# Editing a nanobody against a peptidase S1 domain-containing protein from Eubacteriales

Target: MIGWGTATLGNPSMKKCAFCKYWYDPTCEMIAPSTAGRWKYKMGVKRPCRLKKNVEMKSSISCSNFECKL

Starting nanobody binder, numbered sequentially: QVKLQQSGGGLVQPGGSLRLSCAASESISSVNLMGWYRQAPGNQRELVATILRTGKIFYADSVKGRFTISRDNAKNTVYLQMNNLEPGDTAVYYCNLVRGESGLTFRQYWGQGTQVTVSS

Modelled complex:
Amino acid sequence: MIGWGTATLGNPSMKKCAFCKYWYDPTCEMIAPSTAGRWKYKMGVKRPCRLKKNVEMKSSISCSNFECKL
Amino acid sequence: QVKLQQSGGGLVQPGGSLRLSCAASESISSVNLMGWYRQAPGNQRELVATILRTGKIFYADSVKGRFTISRDNAKNTVYLQMNNLEPGDTAVYYCNLVRGESGLTFRQYWGQGTQVTVSS
């Protein structure tokens, strides 16, 4: 059920909570690099977001306040 | 343009060690990530190791426990220490640097490549 989604550096596909510096993942375990310029993220994971009063957000959700943690 | 100058590499016997260096022409203290890739003849270029600005490190499974990526911000250099080398590690190794621009734009820079040969 839980799988990996993909994202590309510099592409809107990276605008997901998994890659956001405010989404709780201090050890960066919910993302990993794959090929050059390509990343993957664990789908279906929920974690608190600091910008939303620690409301849990799915890793795949987009946010207008996104700031890339990379 | 960031230029990446690689050094190290060469011919080594199985079980041996090598240290690769990749010096950047500009400061690396603020770059988003740096890493090493390799490409053997007939194969696609594959990830070896990546180090983020935060210090988080990723390794390919095939090199975990044997290879160590590190960086020295004062020397603008990233290293790959390769221990217990095997013939399957034979490849051209490429240094990679990714720097964020304004917005969500990233630029990638590549070193010239260095040959590592592990002969049995």

All structures and outcomes here are unverified predictions from a structural model.

## Variant 1: T50V

How does the binder edit T50V affect complex formation with the target? Complex formation is predicted to be favoured.

In CDR2, T50 only grazes target P33, whereas valine rests against it. Replacing a hydroxyl with a methyl keeps the size and probably suits the nonpolar proline ring. This variant becomes the baseline, the design that later edits build on and are compared with.

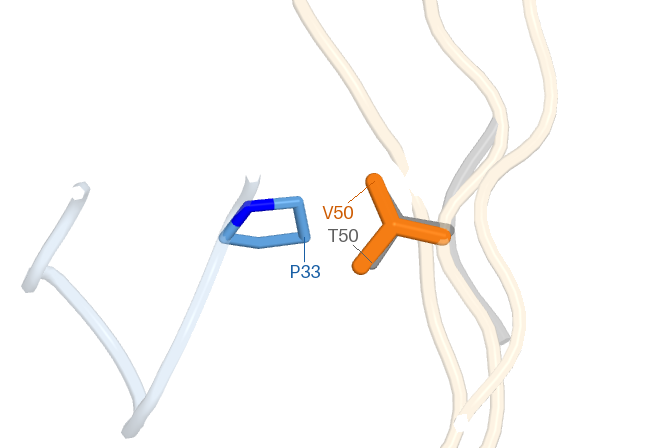
T50V beside target P33, with the old side chain gray, the new one orange and target residues blue. These views use one predicted model apiece and draw its polar contacts as dashes; the text follows the consensus of the predictions, so the two can differ.

## Variant 2: T54I

Does T54I make this a better binder? No, it is predicted to be no different.

T54, in CDR2, has no lasting contact with the target. Isoleucine just brushes target C28, probably too lightly to matter, while binder Y37 loses contact with target T35. The baseline keeps T54.

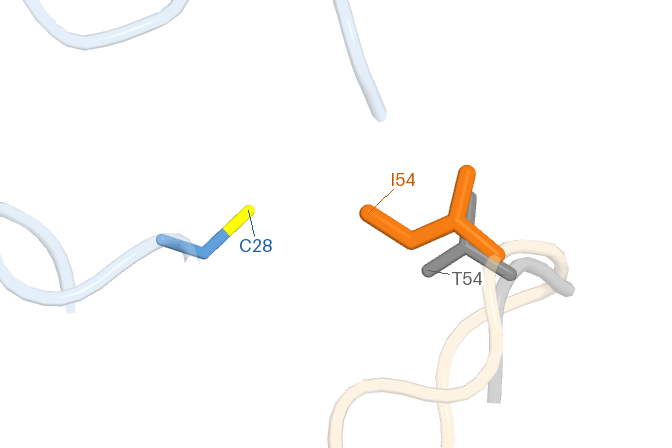
T54I with target C28.

## Variant 3: V50A

What does V50A do to affinity for the target? Predicted affinity decreases.

Alanine appears too short to preserve valine's contact with target P33. Binder Q108 gains a contact with target L9, evidently without making up the loss. V50 stays.

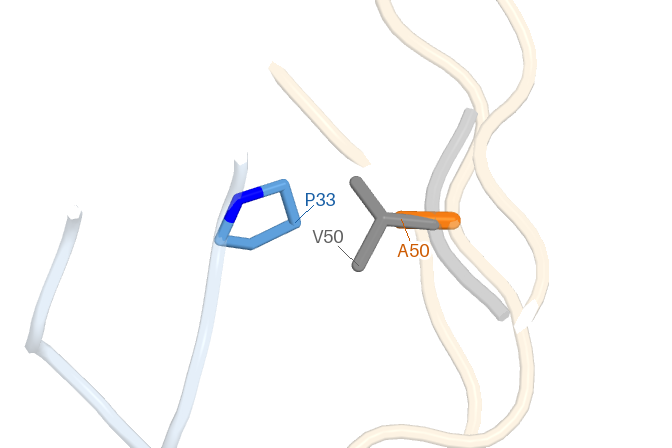
V50A with target P33.

## Variant 4: F58G

What is the outcome of F58G for complex formation? It is predicted to be strongly disfavoured.

The ring of F58, in CDR2, lies against target I31, A32, P33 and W39. Glycine removes the side chain and loosens the backbone, and the model finds no reliable binding arrangement. The ring probably anchors the interface, and it is retained.

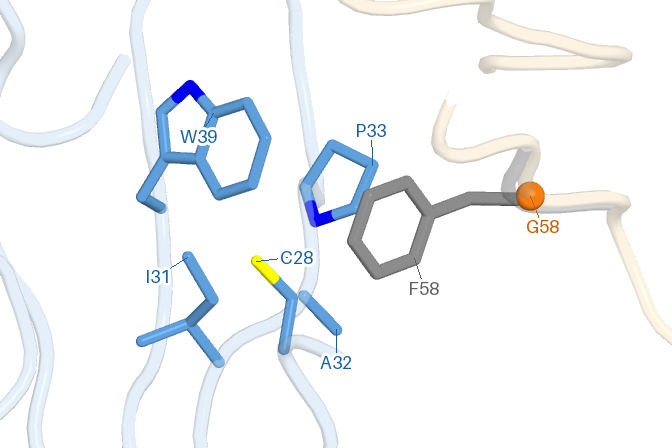
F58G, laid onto the earlier design's pose, with target C28, I31, A32, P33 and W39.

## Variant 5: L33I

Is the binder better with L33I? Yes, the model predicts that it is.

L33, in CDR1, contacts target W39. Isoleucine keeps that contact and also reaches target L9 and L70. It is the same size but branches nearer the backbone, a shape that seems to fit this hydrophobic cluster better. I33 joins the baseline.

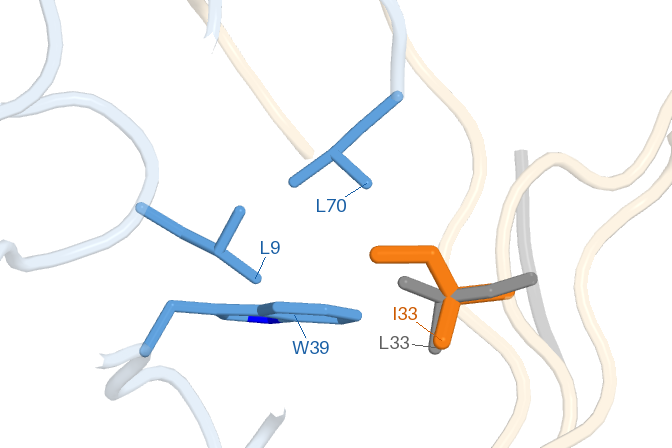
L33I with target L9, W39 and L70.

## Variant 6: V50I

How does affinity respond to V50I? It is predicted to fall.

Isoleucine keeps valine's contact with target P33 and adds W39, so the contacts alone do not explain the decline. The extra carbon may crowd a space that valine already fills. The baseline keeps V50.

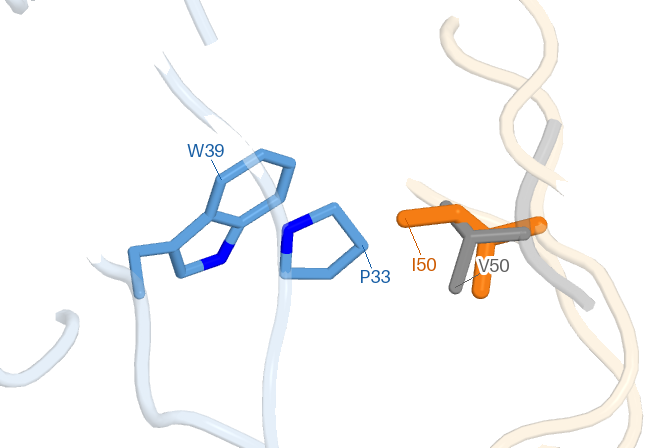
V50I with target P33 and W39.

## Variant 7: K56R

What happens to complex formation with K56R? It is predicted to be essentially unaffected.

K56, in CDR2, hydrogen-bonds to the backbone of target T27 and leans against C28. Arginine, also long and positively charged, does the same. K56 stays.

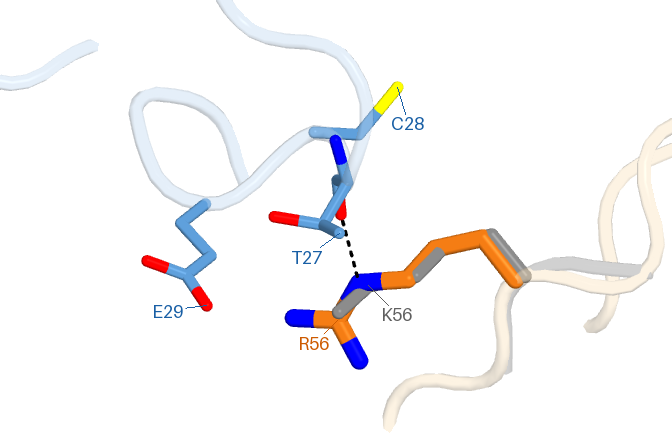
K56R with target T27, C28 and E29.

## Variant 8: T54I

Does T54I make a better binder now that I33 is present? No, the prediction is about the same.

Threonine makes no stable contact, and isoleucine again only skims target C28, apparently burying little surface. The edit is not carried forward.

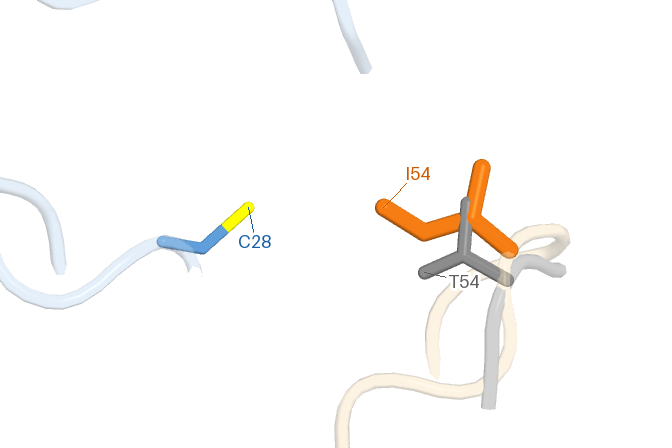
T54I beside target C28.

## Variant 9: L52H

What is the effect of L52H on affinity? Modelled affinity decreases.

L52, in CDR2, sits against target W39 and L70. Histidine keeps L70 and hydrogen-bonds to the backbone of target K69, but gives up W39. Binder I33 also loses target L9. The new bond apparently cannot repay the lost hydrophobic packing, and L52 remains.

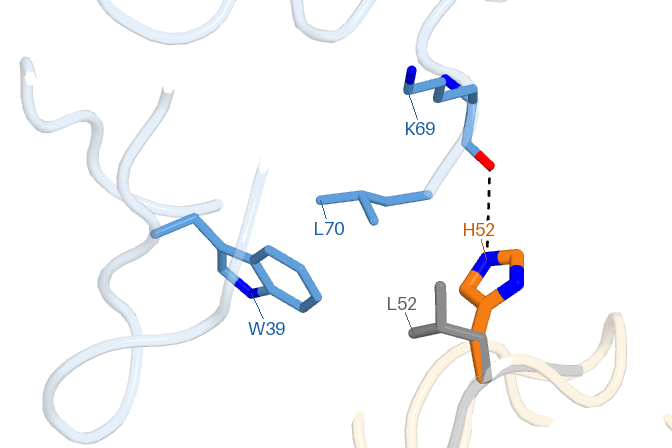
L52H with target W39, K69 and L70.

## Variant 10: L52A/Q108H

How does L52A/Q108H affect complex formation? The model predicts that it is strongly disfavoured.

In the baseline, L52 contacts target W39 and L70, while Q108, in CDR3, grazes target G37. With both edited, no trustworthy placement of the binder emerges. Losing leucine's bulk is a plausible cause, but the effects of the edits cannot be separated. Neither is kept.

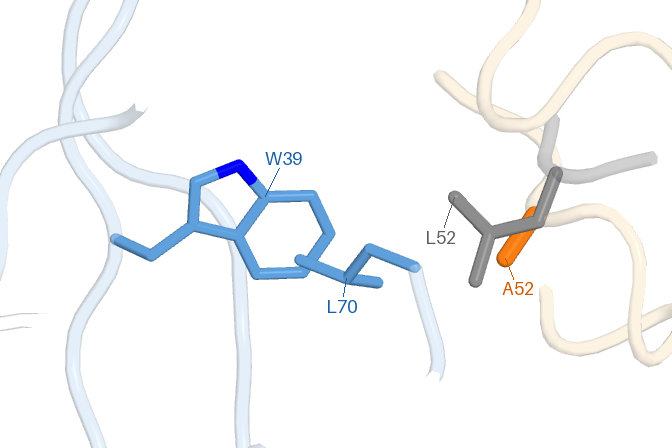
L52A with target W39 and L70.

## Variant 11: F106T

Does F106T improve the binder? No, it is predicted to make a worse one.

F106, in CDR3, rests on target L9. Threonine makes only glancing contact with target L9 and G10, and is probably too small and polar to cover this loop. F106 stays.

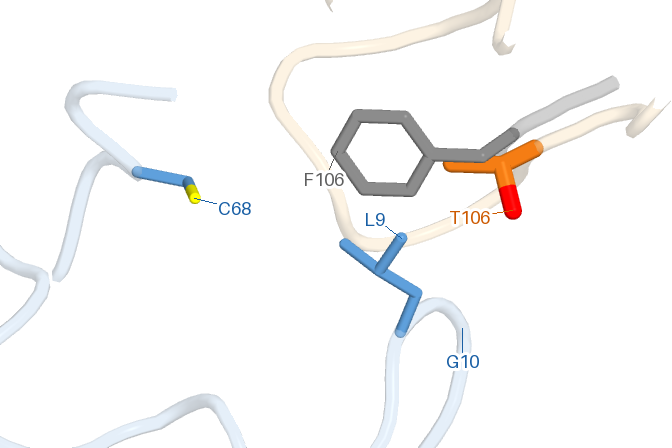
F106T with target L9, G10 and C68.

## Variant 12: E101Y/Q108M

What does E101Y/Q108M do to affinity? Predicted affinity increases.

Both edits lie in CDR3. Neither glutamate nor tyrosine at 101 holds a contact with the target. Q108 only brushes target G37, whereas methionine settles against target A36. Binder L104 also gains target C68, and binder F106 gains target G10.

Better nonpolar packing may explain the gain, but removing a negative charge could also matter, so neither edit can be credited alone. Both enter the baseline.

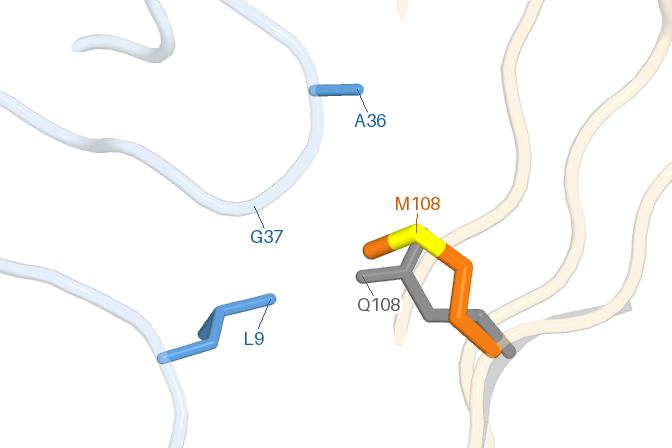
Q108M with target L9, A36 and G37.

## Variant 13: K56R

With CDR3 changed, how does K56R affect complex formation? No appreciable change is predicted.

Arginine again reproduces lysine's hydrogen bond to the backbone of target T27 and its contact with C28. The two seem interchangeable here, and the baseline keeps lysine.

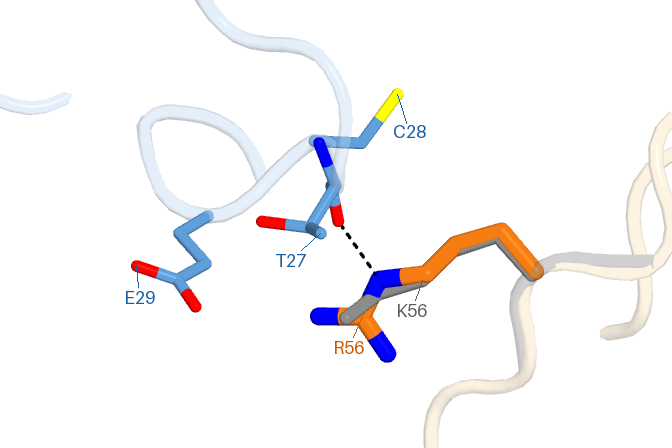
K56R beside target T27, C28 and E29.

## Variant 14: M34L

Does M34L yield a better binder? No, a comparable one is predicted.

Neither methionine nor leucine at this CDR1 position engages the target. The side chain here usually points into the nanobody's core, where a similar hydrophobic residue may be tolerated. M34 stays.

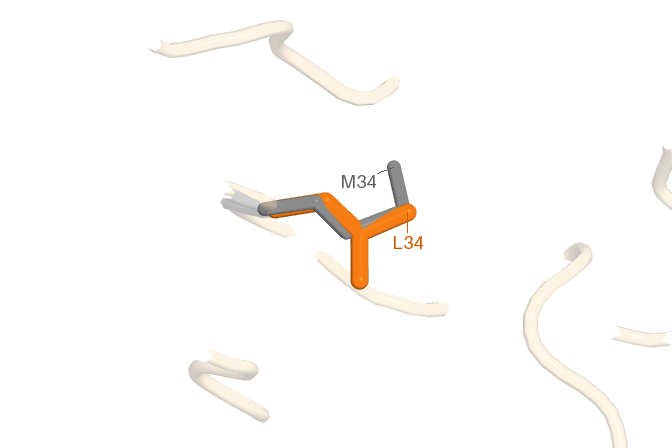
M34L, with no target residue close enough to be drawn.

## Variant 15: T54I

What is the effect of T54I on the affinity of the present baseline? There is no discernible effect on predicted affinity.

Where threonine makes no lasting contact, isoleucine lightly touches target P26 and C28. Binder K56 also gains a salt bridge with target E29. These additions bring no clear benefit, perhaps because they are exposed to water. T54 stays.

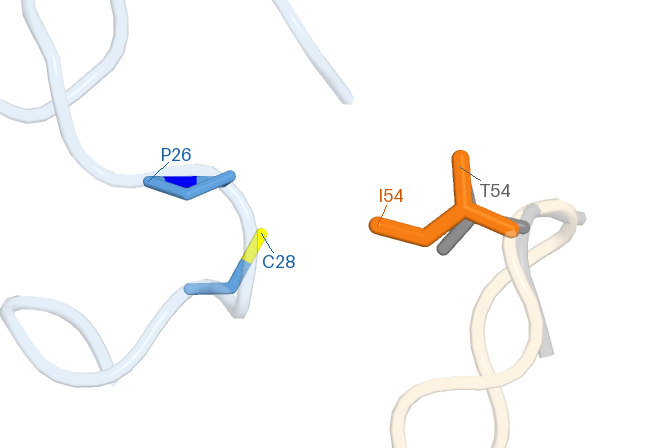
T54I with target P26 and C28.

## Variant 16: F58L

What is the outcome of F58L for complex formation? It is predicted to be heavily disfavoured.

Leucine keeps target P33 but loses I31, A32 and W39, while binder M108 picks up target G37. Together with F58G, this suggests that the site needs a broad, flat ring and that hydrophobicity alone is insufficient. F58 is retained.

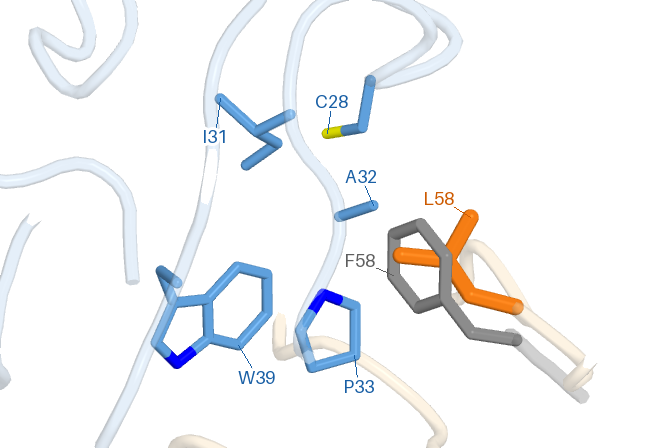
F58L with target C28, I31, A32, P33 and W39.

## What the predictions favour

The best design is variant 12, carrying L33I/T50V/E101Y/Q108M. It is predicted to bind far better than the starting nanobody, and its interface is modelled with confidence.

Final binder: QVKLQQSGGGLVQPGGSLRLSCAASESISSVNIMGWYRQAPGNQRELVAVILRTGKIFYADSVKGRFTISRDNAKNTVYLQMNNLEPGDTAVYYCNLVRGYSGLTFRMYWGQGTQVTVSS

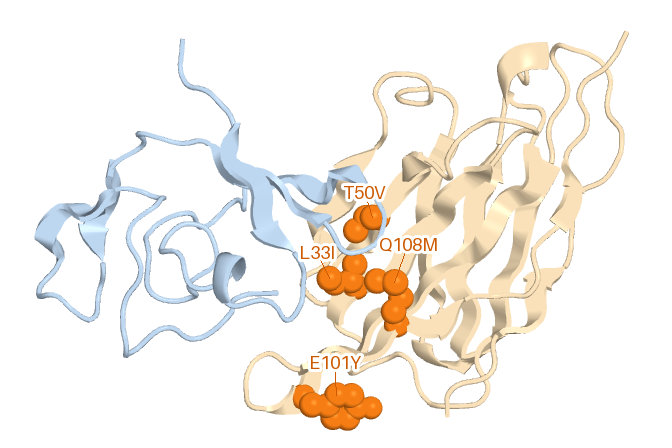
The final complex, with the target pale blue, the binder pale orange and side chains that differ from the start as orange spheres.

The predictions favour closely fitted nonpolar side chains around target P33, W39, L9 and L70. On the binder, that means an aromatic ring at 58, valine at 50, isoleucine at 33, leucine at 52 and a large hydrophobic residue such as phenylalanine at 106. Y101 and M108 are favoured as a pair, with M108 resting on target A36.

Lysine or arginine at binder position 56 supplies a hydrogen bond to the backbone of target T27. Binder N32, Y37, L47, V98, L104 and W110 also contact the target, but their preferences are untested.

The predictions argue against shrinking binder position 58, putting polar residues at 52 or 106, or going larger, smaller or more polar than valine at 50. They offer no gain from isoleucine at 54 or leucine at 34. For this target, the fit within the hydrophobic patch appears to matter more than extra contacts.